# Mutating an antibody Fv against a phage head-tail joining protein

The target is a phage head-tail joining protein, or possibly one domain of it.

Target sequence: MLTINAPIFDIDGSEIIDDPDQSGLSQFGRRNSRVATLDGGASVNDFGYSDADRTLDIEWRPASRGQADNVARMVKAYSRLIVSCREGCFLGAPDQFTPGENTVHLRIFVERRLDQ

Starting Fv, numbered sequentially along each chain: VH: EVQLQESGPSLVKPSQTLSLTCSVTGDSISYLDWSWIRKFPGNKLEYMGYIYYGGGTIYHPSLKSRISITRDTSKNQYYLQLNSVTTEDTATYYCARVYQGYWGQGTSVTVSS VL: DIVLTQSPATLSVTPGDSVSLSCRASQSVGSSLHWYQQKSHESPRLLIKYATTLESGIPSRFSGSGSGTDFTLSINSVETEDFGMYFCQQSREEPATFGGGTKLEIK

The two are predicted to dock like this:
């Protein structure tokens, strides 16, 4: 389960994604796990991070056309969005938004964590 | 269906910490944005901040140095701490789910010596 | 901060009257303006979102209009349960801000 959120108070500023595709989330989650296991030592952010390592890819089947339209609105309205998932809470810039026939893809370039 | 209920002290002395609890039923606080809002005497409303599903927080800039919003997902509760209160923090405090605008009943807090 | 000015501060009416409540923003908020009702001893209730969209479960006698800086909440044929406080709130720019409220009271 994942949420996409506006960075300011916005009454329609949250969308719940119950069953997002796990491939992009799993790749990002493995990096977070690896950082957590490097106690007191190296940070993956300092030596292993590339643009791809900061890329959070979210793909899902919208619950309604209204959900997809609302995510599109937020991508257009805000230079930053908040993604909350099992791996944490992340502030980032929407880099790509691709509404397909059956699925929607949102790419977030992560700038920082809000849950630390 | 979703119900939010504030609880905590009704009287706090200046310079102390105000601590409030929001108890949520009918939904999980593990999802969406959960906020604190206060209403001053004279009906002025102020949005204080919120906590997200992943545990991240955003605070009103004027409160950032003294506010903390936390949660306990096992109890389905989230919390407000406001440090170093003054009489100007006297207000009715509401917890709210930002999405769809669900508010608690509010709890009145007076800051007085 | 965007200041929202509501007028009148108090509006005294008889049930059955039709009324309009005003909210003016200090700078454009586009359509990012919402209306709440708060009755005595109750929590605020969302009535109108994004200036004109009626929230689910809200009676059709409520309507909203406006964009930019000037907004109106209209109540067609006020009922006794409509008396209370009405607030506008903007979500265009951080921090989100509220108007000072209009009290709708029985004449």
């Amino acid at each position: 389960m994942l949420t996409i959120n506006a960075p300011i108070f916005d009454i329609d500023g949250s969308e719940i994604i119950d069953d997002p595709d796990q491939s992009g989330l799993s790749q990002f989650g493995r990096r977070n796990s690896r950082v957590a296991t490097l106690d007191g030592g190296a940070s993956v952010n300092d030596f292993g991070y590339s643009d791809a390592d900061r890329t959070l890819d979210i793909e899902w089947r919208p619950a309604s056309r209204g959900q997809a339209d609302n995510v599109a609105r937020m991508v257009k309205a805000y230079s930053r969005l908040i993604v909350s998932c099992r791996e944490g809470c992340f502030l980032g810039a929407p880099d790509q938004f691709t509404p397909g026939e059956n699925t929607v893809h949102l790419r977030i370039f992560v700038e920082r964590r809000l849950d630390q | 269906e979703v119900q939010l209920q504030e609880s905590g002290p009704s009287l706090v002395k200046p310079s102390q910490t105000l601590s409030l609890t929001c108890s949520v039923t009918g939904d999980s606080i593990s999802y969406l944005d959960w906020s604190w809002i206060r209403k001053f005497p004279g009906n002025k409303l102020e949005y204080m901040g919120y906590i997200y599903y992943g545990g991240g927080t955003i605070y009103h800039p004027s409160l950032k140095s003294r506010i903390s919003i936390t949660r306990d997902t096992s109890k389905n509760q989230y919390y407000l701490q406001l440090n170093s209160v003054t009489t100007e923090d006297t207000a009715t405090y509401y917890c709210a789910r930002v999405y769809q605008g669900y508010w608690g009943q509010g709890t009145s807090v007076t800051v007085s010596s | 901060d965007i200041v929202l000015t509501q007028s009148p501060a108090t509006l005294s009416v008889t049930p059955g009257d039709s009324v309009s409540l005003s909210c003016r923003a200090s700078q454009s908020v586009g359509s990012s303006l919402h209306w709440y009702q708060q009755k005595s001893h109750e929590s605020p209730r969302l009535l109108i979102k994004y200036a004109t969209t009626l929230e689910s479960g809200i009676p059709s006698r409520f309507s909203g209009s406006g964009s930019g800086t000037d907004f109106t909440l209209s109540i067609n044929s006020v009922e006794t349960e409509d008396f209370g406080m009405y607030f506008c709130q903007q979500s265009r720019e951080e921090p989100a801000t509220f108007g000072g409220g209009t009290k709708l009271e029985i004449k």

All structures here are computed, and each mutation's effect is inferred from the modelled interface rather than measured.

## The heavy chain's first two CDRs

VH Y53, in CDR-H2, rests against target M1, T3, S84 and C85 and hydrogen-bonds to the M1 backbone. What happens with VH Y53V? Predicted affinity decreases, and the candidate has no reliable placement on the target. Valine is probably too short to span these residues, and it lacks the hydroxyl.

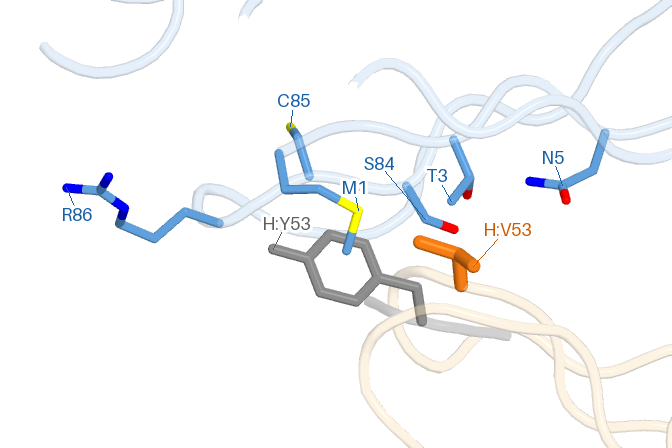
VH Y53V laid onto the earlier pose near target M1, T3, S84 and C85, with the old side chain gray, the new one orange and the target's residues blue. These views use one predicted model apiece and draw its polar contacts as dashes; the description keeps to bonds found in a majority of the models.

Further along CDR-H2, VH I58 touches target I82. How does VH I58W fare? Predicted affinity decreases sharply, and the binding mode becomes uncertain. The bulky indole may not fit where isoleucine does.

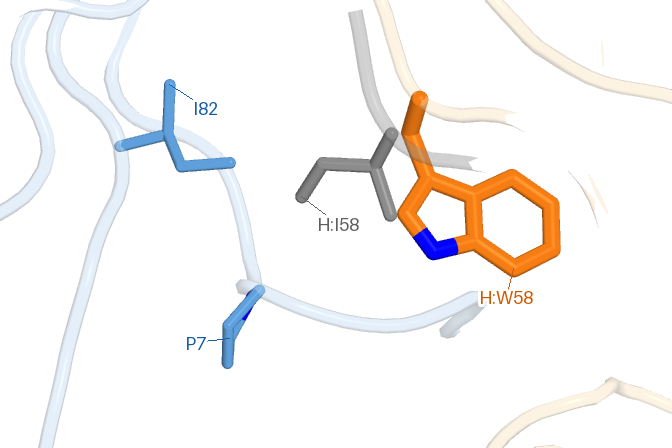
VH I58W beside target P7 and I82.

VH Y31 in CDR-H1 leans on target M1, while the backbone of VH G54 in CDR-H2 hydrogen-bonds to target S84. What do VH Y31F and G54D do together? There is a large decrease in predicted affinity, with no trustworthy pose. Losing a hydroxyl seems milder than giving glycine a charged side chain, but this candidate cannot separate the two.

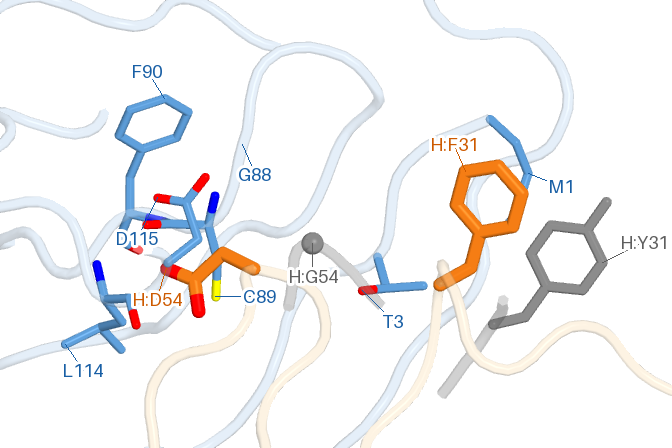
VH Y31F and G54D laid onto the earlier pose near target M1, T3, C89 and D115.

VH Y52 lies against target N5 and I82 and hydrogen-bonds to the A6 backbone. What follows from VH Y52Q? Predicted affinity again decreases greatly, leaving the pose in doubt. Glutamine can form hydrogen bonds, but presumably cannot replace the ring's flat packing surface.

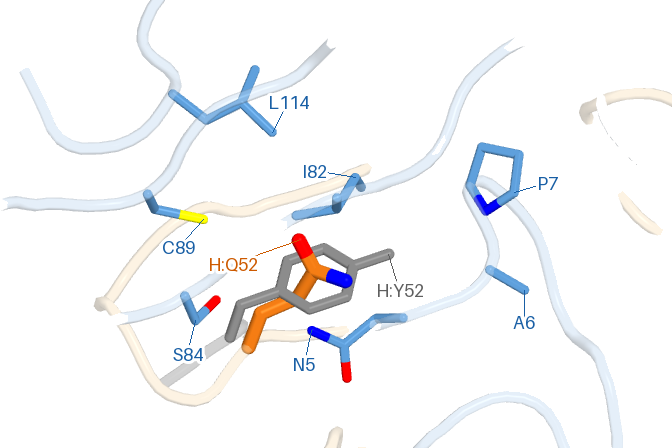
VH Y52Q among target N5, A6 and I82.

VH D33, in CDR-H1, hydrogen-bonds to target S14. What does VH D33P bring? Predicted affinity increases greatly, making this the running best. Proline now nestles against S14 and VH Y31 reaches target I16, although VL H34 loses touch with target I11. The compact ring may steady the loop while removing a charge that is costly to bury.

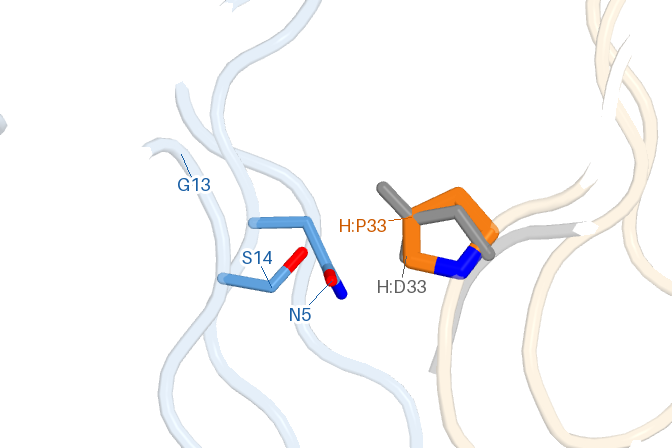
VH D33P near target N5, G13 and S14.

## Loops around target D10 to I16, and VH G54

With VH P33 in place, VH L32 in CDR-H1 contacts target I16, and VL Y50 in CDR-L2 hydrogen-bonds to target D10. What comes of VH L32K with VL Y50L? Predicted affinity decreases. The lysine finds no lasting partner and the leucine only grazes target R73, though VH Y99 now meets target S14. Either the lost nonpolar contact or the lost hydrogen bond could be responsible.

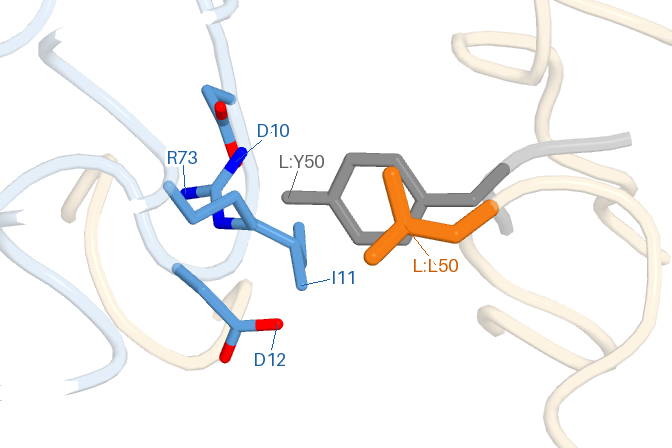
VL Y50L near target D10, D12 and R73.

VH P33 sits against target S14, and VH Y99 in CDR-H3 against target D12. How about VH P33L with Y99W? The pair decreases predicted affinity steeply. Tryptophan still touches D12, but leucine holds no stable contact, VH Y31 leaves target I16, and VH Y53 leaves target M1. This suggests a shifted heavy chain, which either mutation might cause.

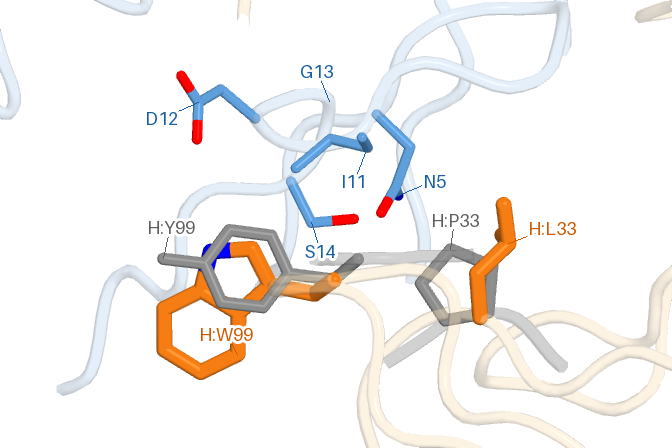
VH P33L and Y99W near target N5, D12 and S14.

In the running best, VH G54 only brushes target D115. What does VH G54D do alone? Predicted affinity decreases sharply, and no dependable pose emerges. Aspartate may crowd the turn or repel D115, so even a residue with little contact can be hard to replace.

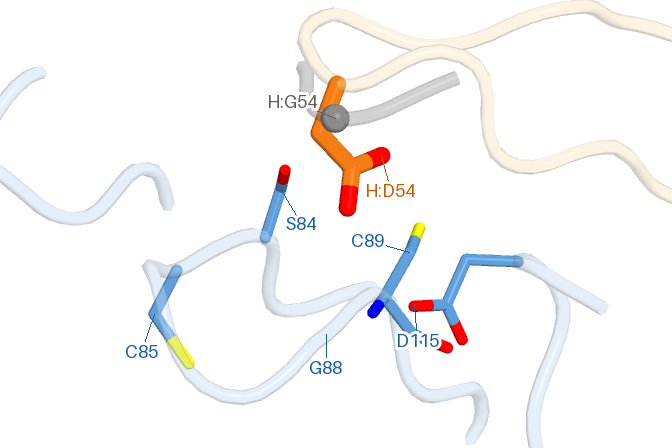
VH G54D near target S84, C89 and D115.

## The CDR3 loops at target I8 and F9

VL S91, in CDR-L3, touches target I8. Does the extra methyl of VL S91T matter? Predicted affinity is essentially unchanged, and the running best stands. Threonine meets target F9 instead, while VL K49 stops packing against target I11, so the changes may offset each other.

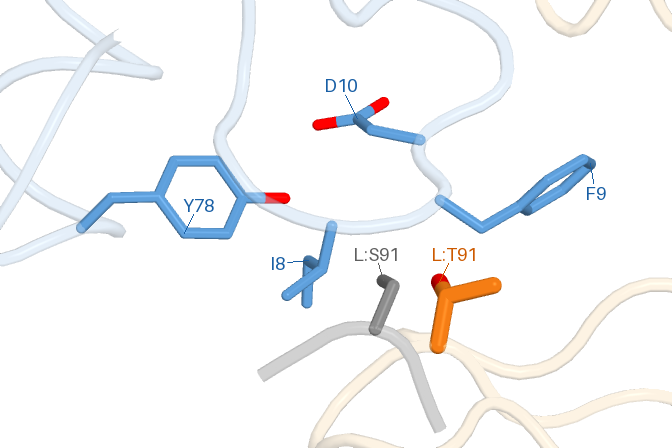
VL S91T beside target I8, F9 and D10.

VL E94, in the same loop, also lies against target I8. What does VL E94W do there? A decrease in predicted affinity follows. Tryptophan touches I8 too, and the contacts offer no clear explanation.

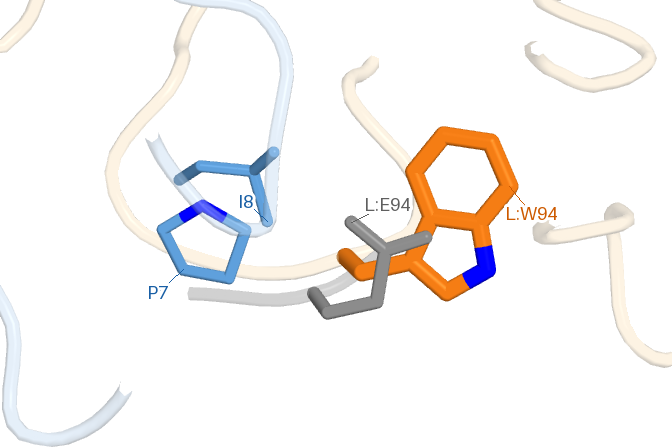
VL E94W beside target P7 and I8.

VH V98, in CDR-H3, presses on target F9. How is VH V98T received? Predicted affinity holds steady, so the mutation is not kept. Threonine still meets F9, and VL H34 regains target I11. Sharing valine's branched shape probably lets it fill the same space.

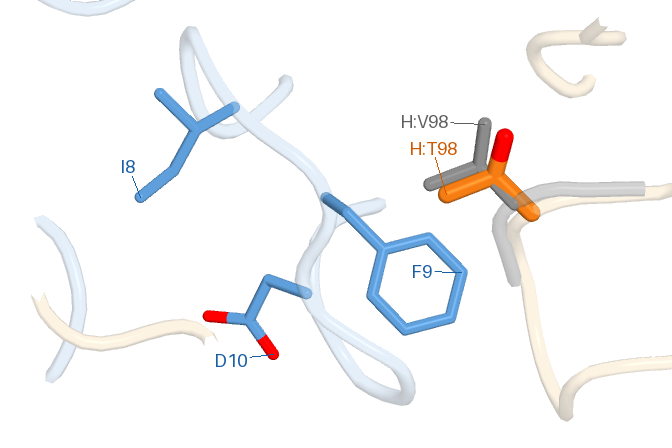
VH V98T beside target I8, F9 and D10.

## The target's N-terminal stretch and the loops around it

VH Y31 covers target M1 and I16, while VL R92 in CDR-L3 skims target I8 and A77. What results from VH Y31R with VL R92D? Predicted affinity decreases greatly. The new arginine keeps M1 and forms a salt bridge with target D18 but gives up I16, and the aspartate only grazes I8. The lost packing or the light chain's charge reversal may outweigh the salt bridge.

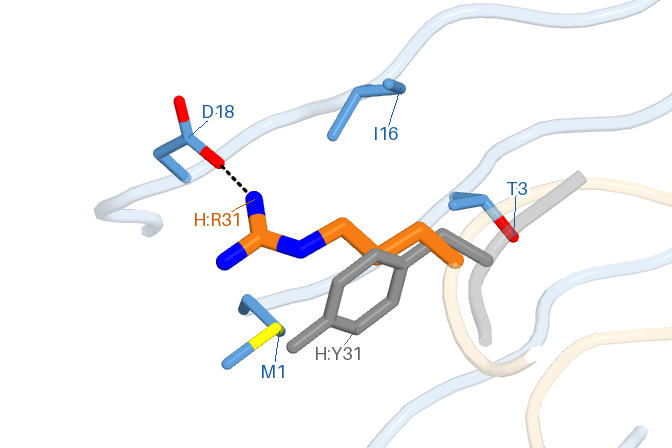
VH Y31R near target M1, I16 and D18.

And what of VH Y31L alone, at that same contact with target M1 and I16? Predicted affinity stays about level, and the running best is retained. Leucine reaches both residues, which suggests that nonpolar surface matters more here than a ring or hydroxyl.

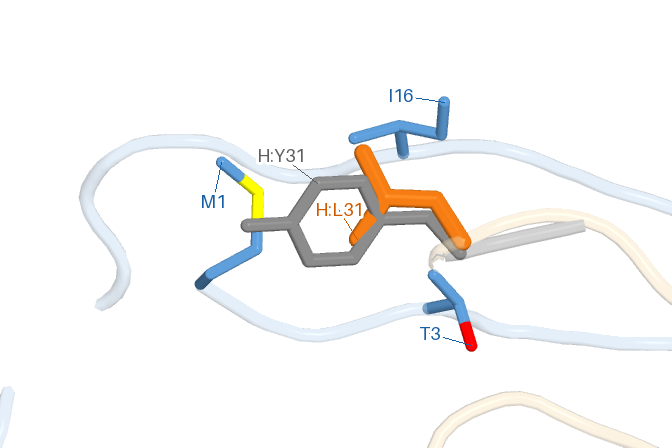
VH Y31L near target M1, T3 and I16.

VH I58 now touches target I82 and L114, whereas VL S31 in CDR-L1 has no persistent contact. What do VH I58L and VL S31T yield? Predicted affinity increases, and both join VH P33 in the running best. Leucine settles against target P7, VH S35 gains target F9, and the threonine still has no lasting partner. Different branching at the same size may improve the fit, but neither mutation is tested alone.

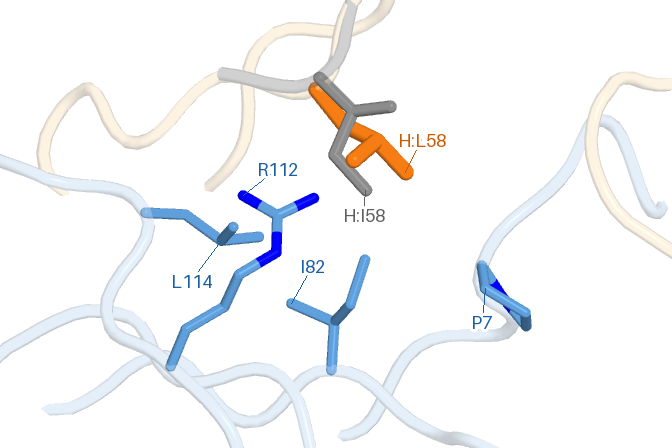
VH I58L among target P7, I82 and L114.

In this design, VH Y31 contacts target M1 and I16, and VH L32 shares I16. What happens with VH Y31S and L32D? Predicted affinity suffers a large decrease. Serine only skims target T3 and I16, and aspartate S14 and I16. Short polar side chains likely leave this nonpolar patch poorly covered.

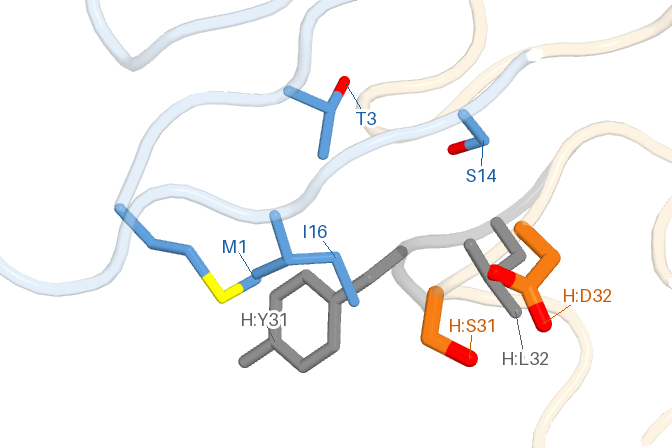
VH Y31S and L32D near target M1, T3, S14 and I16.

In CDR-H2, VH Y50 lies against target I8 and F9 and hydrogen-bonds to the F9 backbone, while VH Y52 contacts target N5 and I82. How do VH Y50D and Y52E fare? They decrease predicted affinity markedly. Aspartate keeps no stable contact, glutamate touches target I82 and C89, and neighbouring contacts rearrange, with VH P33 moving from target S14 to N5. Two carboxylates probably suit this largely nonpolar surface poorly.

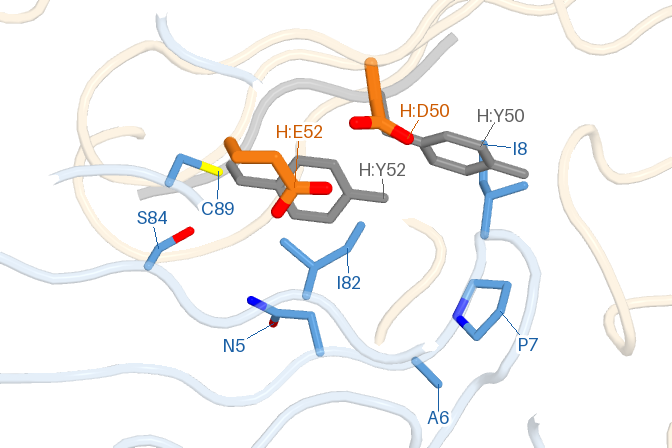
VH Y50D and Y52E near target N5, I8, I82 and C89.

## Target S14 and the helix bearing R73

VH P33 rests on target S14, and VL R92 lightly touches target I8, A77 and Y78. What is the effect of VH P33L with VL R92M? Predicted affinity decreases heavily. Leucine only brushes target N5 and S14, and methionine only I8. VH Y31 loses target I16, and VH S35 and I37 lose target F9. Both candidates carrying VH L33 lose the Y31 contact with I16, hinting that proline positions the loop, though each has a second mutation.

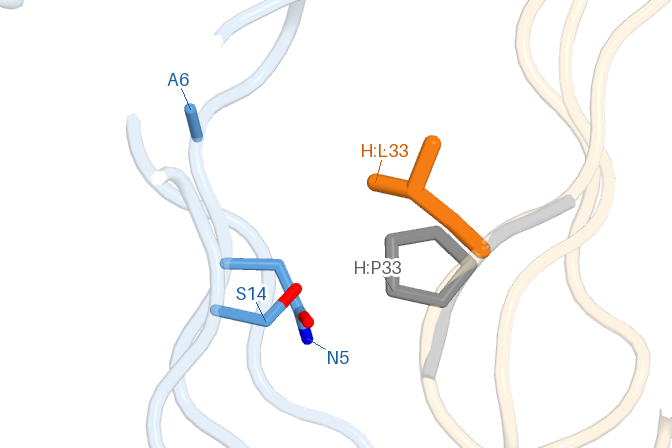
VH P33L near target N5, A6 and S14.

VH Y99 now just grazes target I11 and D12, and VL S32 in CDR-L1 has no regular partner. What do VH Y99N and VL S32Y produce? Predicted affinity increases, and the pair is carried forward. Asparagine hydrogen-bonds to both the side chain and backbone of target S14. The new tyrosine lies against target R73 and A77 and hydrogen-bonds to R73. VL E94 also gains target P7, and VH K64 is no longer close to the like charge of target R112. Both mutations plausibly put underused positions to work, but their shares are unknown.

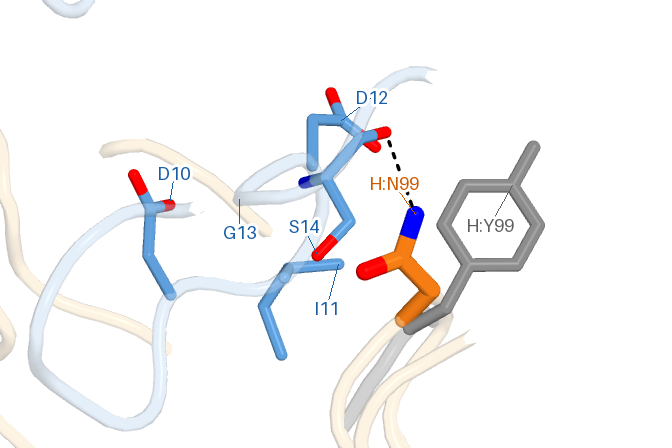
VH Y99N near target I11, D12 and S14.

## What this target wants from a binder

The overall best carries VH D33P, I58L and Y99N with VL S31T and S32Y. Its modelled interface is confident, and its predicted affinity is far above that of the start.

Final sequence: VH: EVQLQESGPSLVKPSQTLSLTCSVTGDSISYLPWSWIRKFPGNKLEYMGYIYYGGGTLYHPSLKSRISITRDTSKNQYYLQLNSVTTEDTATYYCARVNQGYWGQGTSVTVSS VL: DIVLTQSPATLSVTPGDSVSLSCRASQSVGTYLHWYQQKSHESPRLLIKYATTLESGIPSRFSGSGSGTDFTLSINSVETEDFGMYFCQQSREEPATFGGGTKLEIK

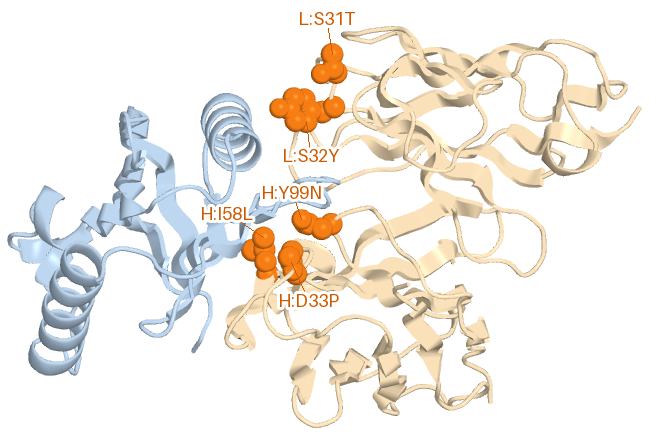
The final complex, with the target pale blue, the binder pale orange and side chains that differ from the start as orange spheres.

The modelled interface centres on the target loop from P7 to D12. VH S35, I37, Y50, A96 and V98 surround F9, while VL H34, L46 and K49 hold I11, and K49 also pairs with D12.

The predictions favor keeping tyrosines at VH 50, 52 and 53 and VL 50, glycine at VH 54, and proline at VH 33. They favor nonpolar bulk at VH 31 and 32, over target M1 and I16, and a medium aliphatic side chain at VH 58. As a pair, asparagine at VH 99 and tyrosine at VL 32 supply hydrogen bonds to target S14 and R73. Threonine is tolerated at VH 98 and VL 91.

The predictions argue against tryptophan at VH 58 or VL 94 and aspartate at VH 54. Less certainly, since these mutations come in pairs, they disfavor leucine at VH 33, replacing VL R92, and charges in place of the heavy chain's nonpolar contacts, even when a salt bridge forms.